# Mutating an antibody Fv against a DUF5615 protein

The surface this antibody covered was a mostly helical patch on a bacterial DUF5615 domain-containing protein. It mixed hydrophobic side chains with an aspartate and several arginines, and took in a nearby loop and strand.

Target sequence: MLRLLSDENFNGDIVRGLFLRQPDLDLLRVQDVGLRKVDDQEILDWATSNGRILLTHDRATMPDFAYERLSQGQQMSGLFVINDRMPVRQVIDELLLLIDCSEQDEWKGIVLYLPL

Starting Fv: VH: EVQLVQSGAEVKKPGSSVKVSCKASGYTFENYNIHWVRQAPGQGLEWIGEIFAKIDYTKYNQKFKDRATLTVDKSTSTAYMELSSLRSEDTAVYYCAREEYDYYHDAFLVWGQGTLVTVSS VL: DIQMTQSPSSVSASVGDRVTITCKASQSISNYLAWYQQKPGKSPKLLIYKTNTLASGVPSRFSDSGSGTDFTLTISSLQPEDFATYFCQQADDWPGTFGGGTKVEIK

Predicted starting complex, target first:
Amino acid sequence: MLRLLSDENFNGDIVRGLFLRQPDLDLLRVQDVGLRKVDDQEILDWATSNGRILLTHDRATMPDFAYERLSQGQQMSGLFVINDRMPVRQVIDELLLLIDCSEQDEWKGIVLYLPL
Amino acid sequence: EVQLVQSGAEVKKPGSSVKVSCKASGYTFENYNIHWVRQAPGQGLEWIGEIFAKIDYTKYNQKFKDRATLTVDKSTSTAYMELSSLRSEDTAVYYCAREEYDYYHDAFLVWGQGTLVTVSS
Amino acid sequence: DIQMTQSPSSVSASVGDRVTITCKASQSISNYLAWYQQKPGKSPKLLIYKTNTLASGVPSRFSDSGSGTDFTLTISSLQPEDFATYFCQQADDWPGTFGGGTKVEIK
């Protein structure tokens, strides 16, 4: 079981579908934790401080912030970058595979792109 | 036993609003998606929208997005559908239904009994 | 939106007859199709979902077939309690859409 955080613009259909298939999923949304309209660097800081893998559709800037943290010797708990043109059903299937078949610590310092 | 029990029939004037309730029992309310569907007299079924109570996530049919509001009260396990700016063509039976998620489908196993809303001047 | 075209609009049959109802999707929906029965004054009742999966308590005389765009509901031996209107629904893509219905009348 992974601990996840979705950013504000993450597709709500994916979040809903994950919860429908796994009601005990440990996923928070940035809007649920008082981080609405907070910049990407602060979101990534919060995710790392709380030991959560960040889910995002932002392939333009969020990966750069993650790599910058790593180059400066800072920690990063994991980043999953999901192509916003993937079919929602496929995203849910691939994320559930990761949730069921991997351990939280495997993703420290890792940027993973979906589709797998 | 899973049940959805809706509020009673309503008669409304054009331009007004209606709020239909759907009280759920027999299951963990927040873990299931609730849909709203209407059926005008002699017509087929028309999807209005859906709400997932766990995260207050709503989606609306584009036709209704400016007039429909879906809400939940988790403490009473009750879903609500409000439709504003009523017109005579909004006269219909309004149903709530629970999505069956075990097979990744939007099929509706459990339905409310329906609420007749009549809009007339 | 995926349009669902259902035919016939009505059918008249005797008890014991085999009744078939068709539903056609405007694009492939794989096997994500459901069938509902609705009796006058009642809410719809789920009969079949995910093509050929019977809902709990539904008699085995109900079956369906098809994939892609063309689907058929079959009542193998019509019973008096089967007088109703039947609807298909695609559940492949948002929003889930319904066919126009088929009224089955017992002679």

The structures here were computed, and every effect on binding came from a calculation on the interface, not from an experiment. Antibody residues are labelled heavy or light and numbered sequentially along each chain, not by an antibody convention. Each variant was compared with the baseline, meaning the best design up to that point.

(1) The first variant put phenylalanine in place of heavy Lys59, a CDR-H2 residue that lay against target Asp13 and formed a salt bridge with it. What this did to predicted binding was reduce it, so the starting design remained the baseline. The variant could not be placed on the target with confidence. The likely cost was the salt bridge, since a phenyl ring has no charge to offer an aspartate.

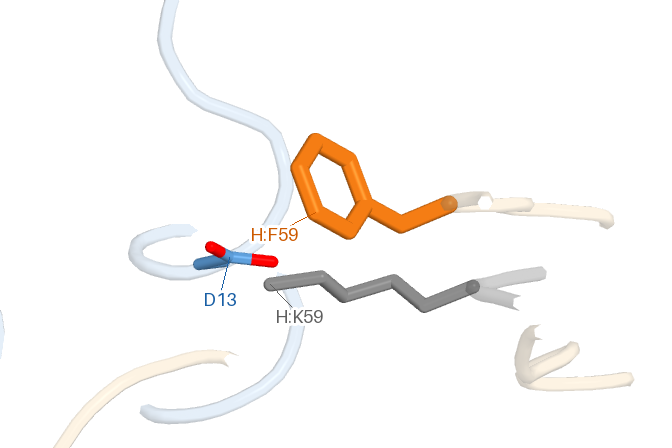
Phenylalanine in place of heavy Lys59 beside target Asp13, with the old side chain gray, the new one orange and the target blue. In every panel, a dashed line is a polar contact in that particular model; the text follows the consensus of the predictions, so the two can differ.

(2) Next came tryptophan in place of heavy Phe52, whose ring rested on target Arg16, Phe19 and Leu20. The computed effect on binding was strongly negative, and phenylalanine stayed. No reliable pose emerged, but this CDR-H2 position may fit the helix too snugly to accept a larger, two-ring side chain.

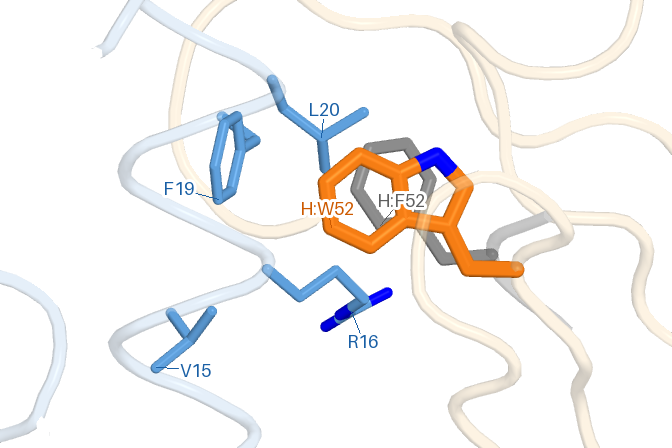
Tryptophan in place of heavy Phe52, with target Val15, Arg16, Phe19 and Leu20.

(3) Glutamate went in place of heavy Asn33, which only grazed target Arg16 and Leu20 from CDR-H1. The mutation made the modelled antibody less sticky toward the target and was dropped. Its new contacts were uncertain. An acid near an arginine can look appealing, but a longer, charged side chain was probably a poor neighbor for the hydrophobic leucine.

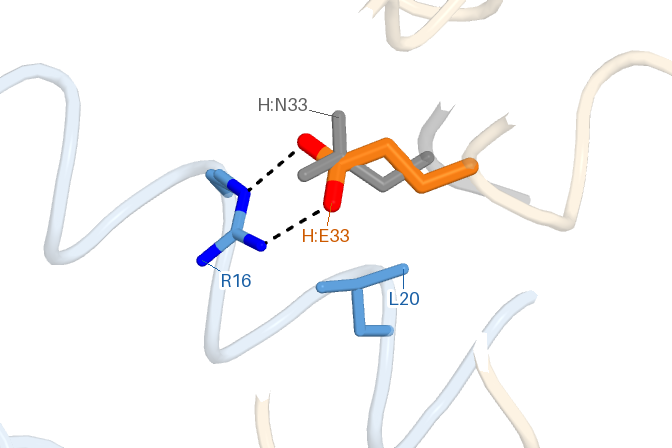
Glutamate in place of heavy Asn33, near target Arg16 and Leu20.

(4) In CDR-L3, tryptophan was tried in place of light Gly96, which had no consistent contact with the target. This variant improved predicted binding and became the baseline. The tryptophan made no lasting target contact either, but other residues did: heavy Glu99 gained a salt bridge to target Arg16, and light Trp94 settled against target Asp13 and Arg16. Meanwhile, heavy Ile55 stopped packing against target Arg29, and heavy Tyr57 lost its hydrogen bond to the backbone of target Asp13. The benefit was probably indirect, with the large ring filling space between the antibody's loops and steadying the residues that faced the helix.

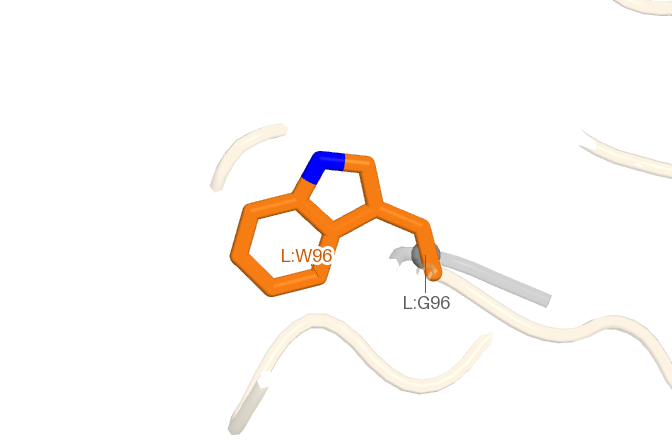
Tryptophan in place of light Gly96, with no target residue close enough to draw.

(5) On the new baseline, asparagine went in place of heavy Lys59, still nestled against target Asp13 in a salt bridge. The effect on predicted binding was sharply negative, and lysine was kept. There was no trustworthy pose to inspect. Asparagine is polar but short and neutral, so together with the phenylalanine result this suggested that the position needed lysine's charge, its reach, or both.

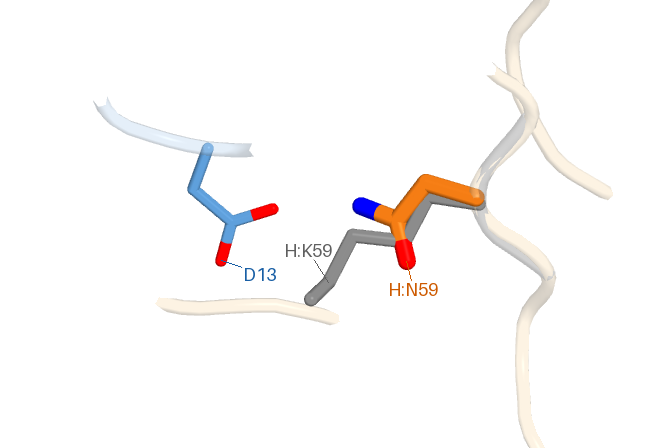
Asparagine in place of heavy Lys59, laid onto the baseline pose beside target Asp13.

(6) This variant had alanine in place of heavy Glu50, a CDR-H2 residue that pressed against target Arg16 and paired with its charge. The antibody was predicted to be far less sticky, and the baseline stood. Although the bound arrangement was unresolved, a methyl group cannot form a salt bridge, and the arginine presumably lost an important partner.

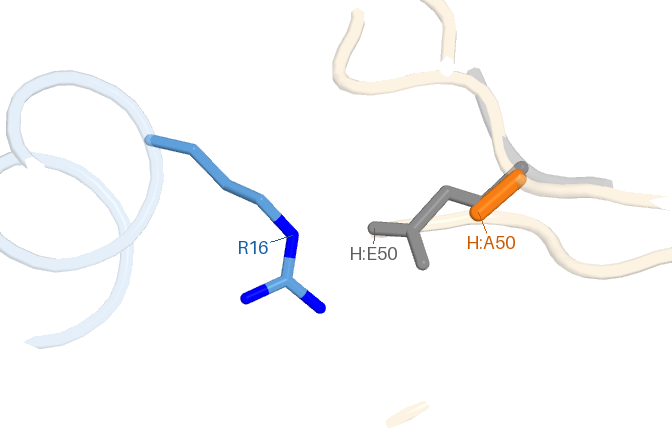
Alanine in place of heavy Glu50, laid onto the baseline pose beside target Arg16.

(7) Glutamate was put in place of heavy His35, which brushed target Arg16 from CDR-H1. What that did to computed binding was cut it severely, so histidine stayed. With no dependable pose, the cause remained open. Heavy Glu50 and Glu99 already served the arginine, and another acid may have crowded too much negative charge into one spot.

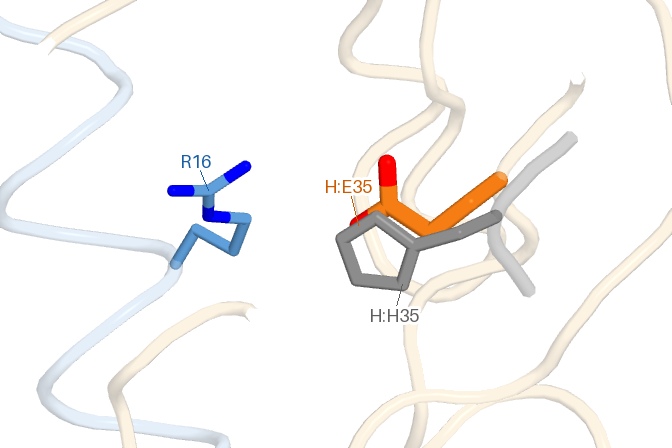
Glutamate in place of heavy His35, near target Arg16.

(8) Back in CDR-H2, tyrosine went in place of heavy Lys54, which lay along target Phe19 and hydrogen-bonded to the backbone of target Pro23. The modelled effect on binding was strongly negative, and the mutation was set aside. The tyrosine's placement was uncertain. Lysine can lay its flexible hydrocarbon stem on a ring while its amine reaches a backbone oxygen, a double role that a rigid aromatic probably could not copy.

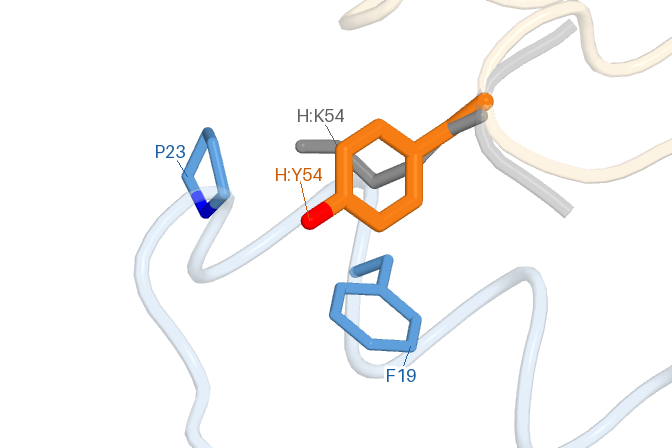
Tyrosine in place of heavy Lys54, laid onto the baseline pose with target Phe19 and Pro23.

(9) Next door, valine was tried in place of heavy Ile55, which touched target Val15, Arg16 and Phe19 and used its backbone to hydrogen-bond with target Arg29. This left the antibody far less sticky in the prediction, and isoleucine was retained. The calculation gave no firm picture of the complex. Valine is just one carbon smaller, so the size of the loss hinted that this hydrophobic patch required a close fit.

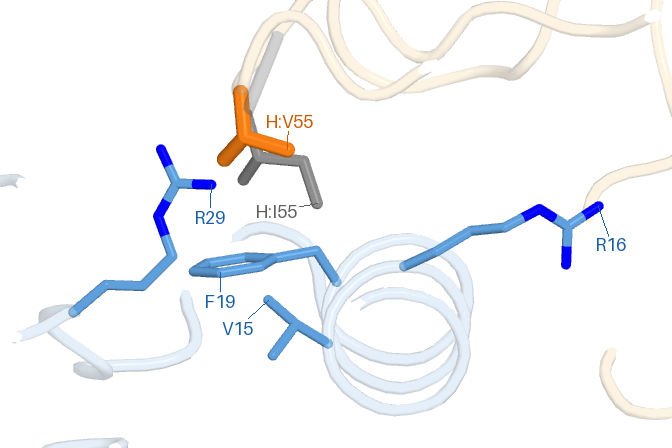
Valine in place of heavy Ile55, laid onto the baseline pose with target Val15, Arg16, Phe19 and Arg29.

(10) In CDR-H3, glycine went in place of heavy Tyr103, which made only glancing contact with target Arg21. The variant improved predicted binding, and the glycine joined light Trp96 in the baseline. It had no regular contact with the target, so contacts did not explain the gain. Shedding a bulky, little-used ring, or allowing the backbone more freedom, may have let the loop sit more comfortably.

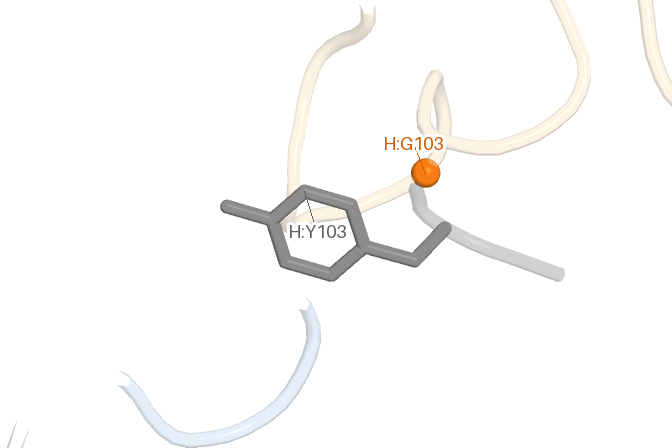
Glycine in place of heavy Tyr103, with the earlier antibody laid onto the variant's pose and no target residue close enough to draw.

(11) Alanine was put in place of heavy Asn33, which by now rested against target Leu20. The computed effect on binding was positive, and this mutation was also carried forward. Alanine only skimmed the leucine, while heavy Glu50 gained packing against target Arg16. Since glutamate had fared worse here, the likely lesson was that a small, nonpolar residue suited the leucine's surroundings and left its neighbors room to settle.

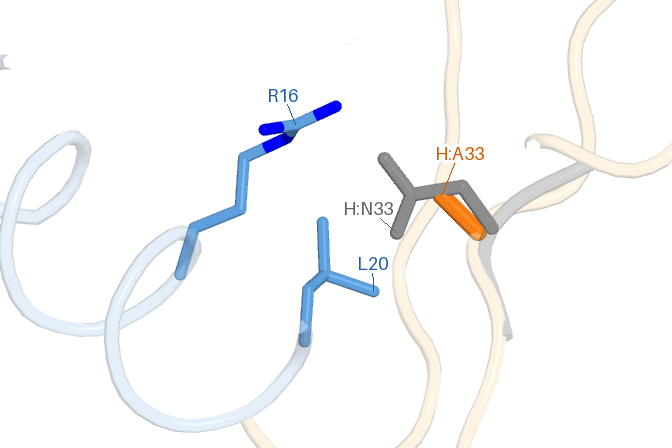
Alanine in place of heavy Asn33, near target Arg16 and Leu20.

(12) Glutamine went in place of heavy His105, a CDR-H3 residue in faint contact with target Arg16. The modelled antibody was about as sticky as before, and the baseline was unchanged. Glutamine found no stable partner on the target, though the backbone of heavy Tyr104 gained a hydrogen bond to target Arg89 and heavy Asp106 gained a salt bridge to target Arg16. Polar groups give up water when they pair, which may be why these additions brought no clear benefit.

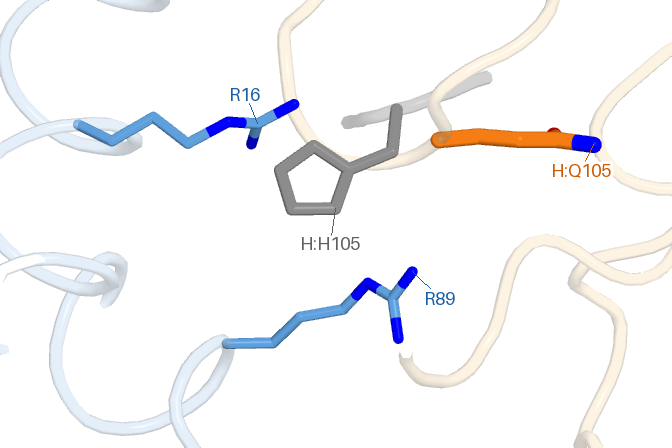
Glutamine in place of heavy His105, with target Arg16 and Arg89.

(13) This variant carried tyrosine in place of heavy Glu50, the close salt-bridge partner of target Arg16. What it did to predicted binding was reduce it greatly, so glutamate stayed. The tyrosine leaned on the arginine and hydrogen-bonded to target Asp13. Heavy Lys59 also gained packing against that aspartate, and heavy Tyr101 reached target Leu20 and Arg21. However, the salt bridge was gone, heavy Phe52 came off target Leu20, and target Pro23 lost both its contact with heavy Asn31 and its hydrogen bond from heavy Lys54. As with alanine, the missing charge was the probable cause, perhaps compounded by a bulky ring shifting the interface.

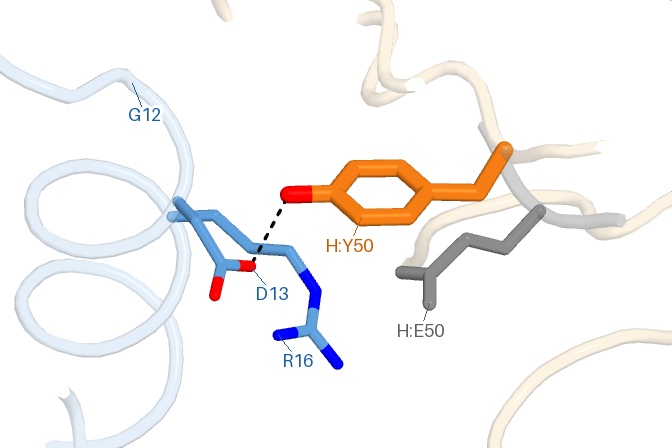
Tyrosine in place of heavy Glu50, with target Gly12, Asp13 and Arg16.

(14) Tyrosine was then tried in place of heavy His105, which still just reached target Arg16. The effect on computed binding was essentially neutral, and histidine remained. The ring lightly touched target Arg89, heavy Tyr101 met target Leu20, and heavy Tyr104 and Asp106 made the same new bonds as in the glutamine variant. Such different side chains performing alike suggested that this position contributed little.

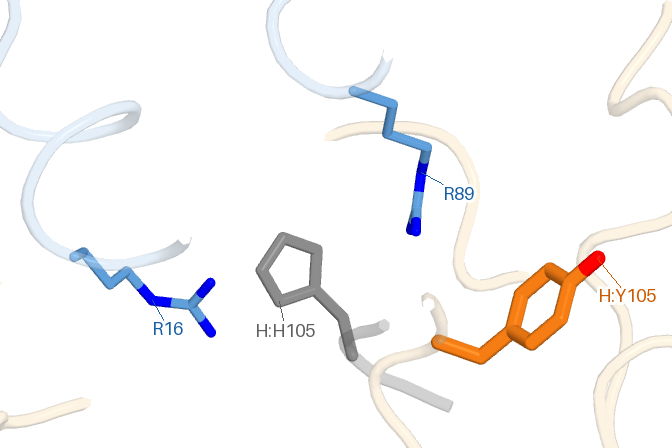
Tyrosine in place of heavy His105, with target Arg16 and Arg89.

(15) Phenylalanine went in place of light Trp94, the CDR-L3 ring covering target Asp13 and Arg16. The antibody was predicted to be less sticky, and tryptophan was kept. The smaller ring held on to the aspartate but lost the arginine, and new contacts from heavy Tyr101 to target Leu20 and Arg21 did not make up the difference. Tryptophan's broad face was probably needed to span both residues.

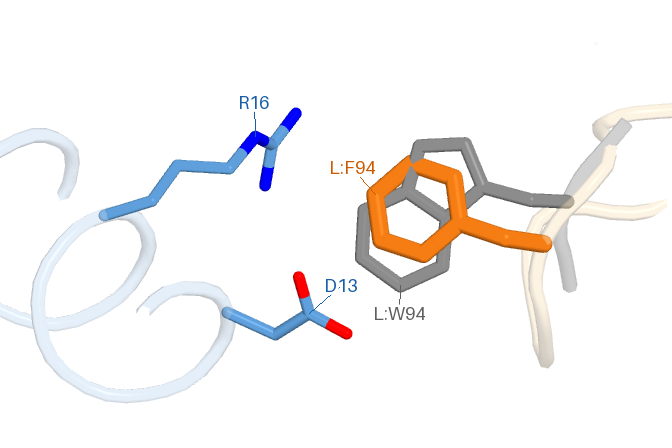
Phenylalanine in place of light Trp94, with target Asp13 and Arg16.

The best design overall was variant 11, with tryptophan in place of light Gly96, glycine in place of heavy Tyr103 and alanine in place of heavy Asn33. Its predicted binding was far better than that of the starting Fv, and its interface was modelled with confidence.

Final Fv: VH: EVQLVQSGAEVKKPGSSVKVSCKASGYTFENYAIHWVRQAPGQGLEWIGEIFAKIDYTKYNQKFKDRATLTVDKSTSTAYMELSSLRSEDTAVYYCAREEYDGYHDAFLVWGQGTLVTVSS VL: DIQMTQSPSSVSASVGDRVTITCKASQSISNYLAWYQQKPGKSPKLLIYKTNTLASGVPSRFSDSGSGTDFTLTISSLQPEDFATYFCQQADDWPWTFGGGTKVEIK

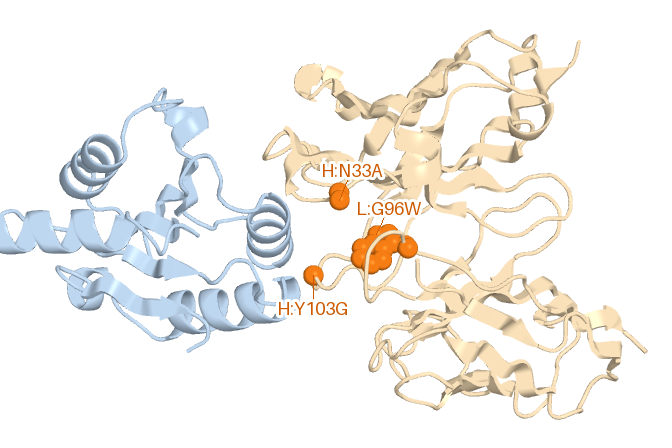
The whole final complex, with the target pale blue, the antibody pale orange and the side chains that differ from the start as orange spheres.

The predictions favored a binder that surrounded target Arg16, with acids at heavy Glu50 and Glu99 and a broad ring at light Trp94, and that met target Asp13 with the long, positive side chain of heavy Lys59. Around target Val15, Phe19 and Leu20, they favored the particular shapes of heavy Phe52 and Ile55, along with the flexible heavy Lys54. Heavy Tyr57 also lay on the helix, and heavy Tyr104 and light Tyr32, Ala91 and Asp92 engaged target Arg89, although these residues, like heavy Glu99, were never mutated.

The predicted gains came from supporting positions: a bulky aromatic at light 96, glycine at heavy 103 and a small nonpolar residue at heavy 33. Heavy 105 tolerated both replacements tried. The changes to avoid, by these calculations, were removing the salt bridges at heavy 50 and 59, adding acids at heavy 33 or 35 just because an arginine was near, and resizing side chains that already fitted the helix.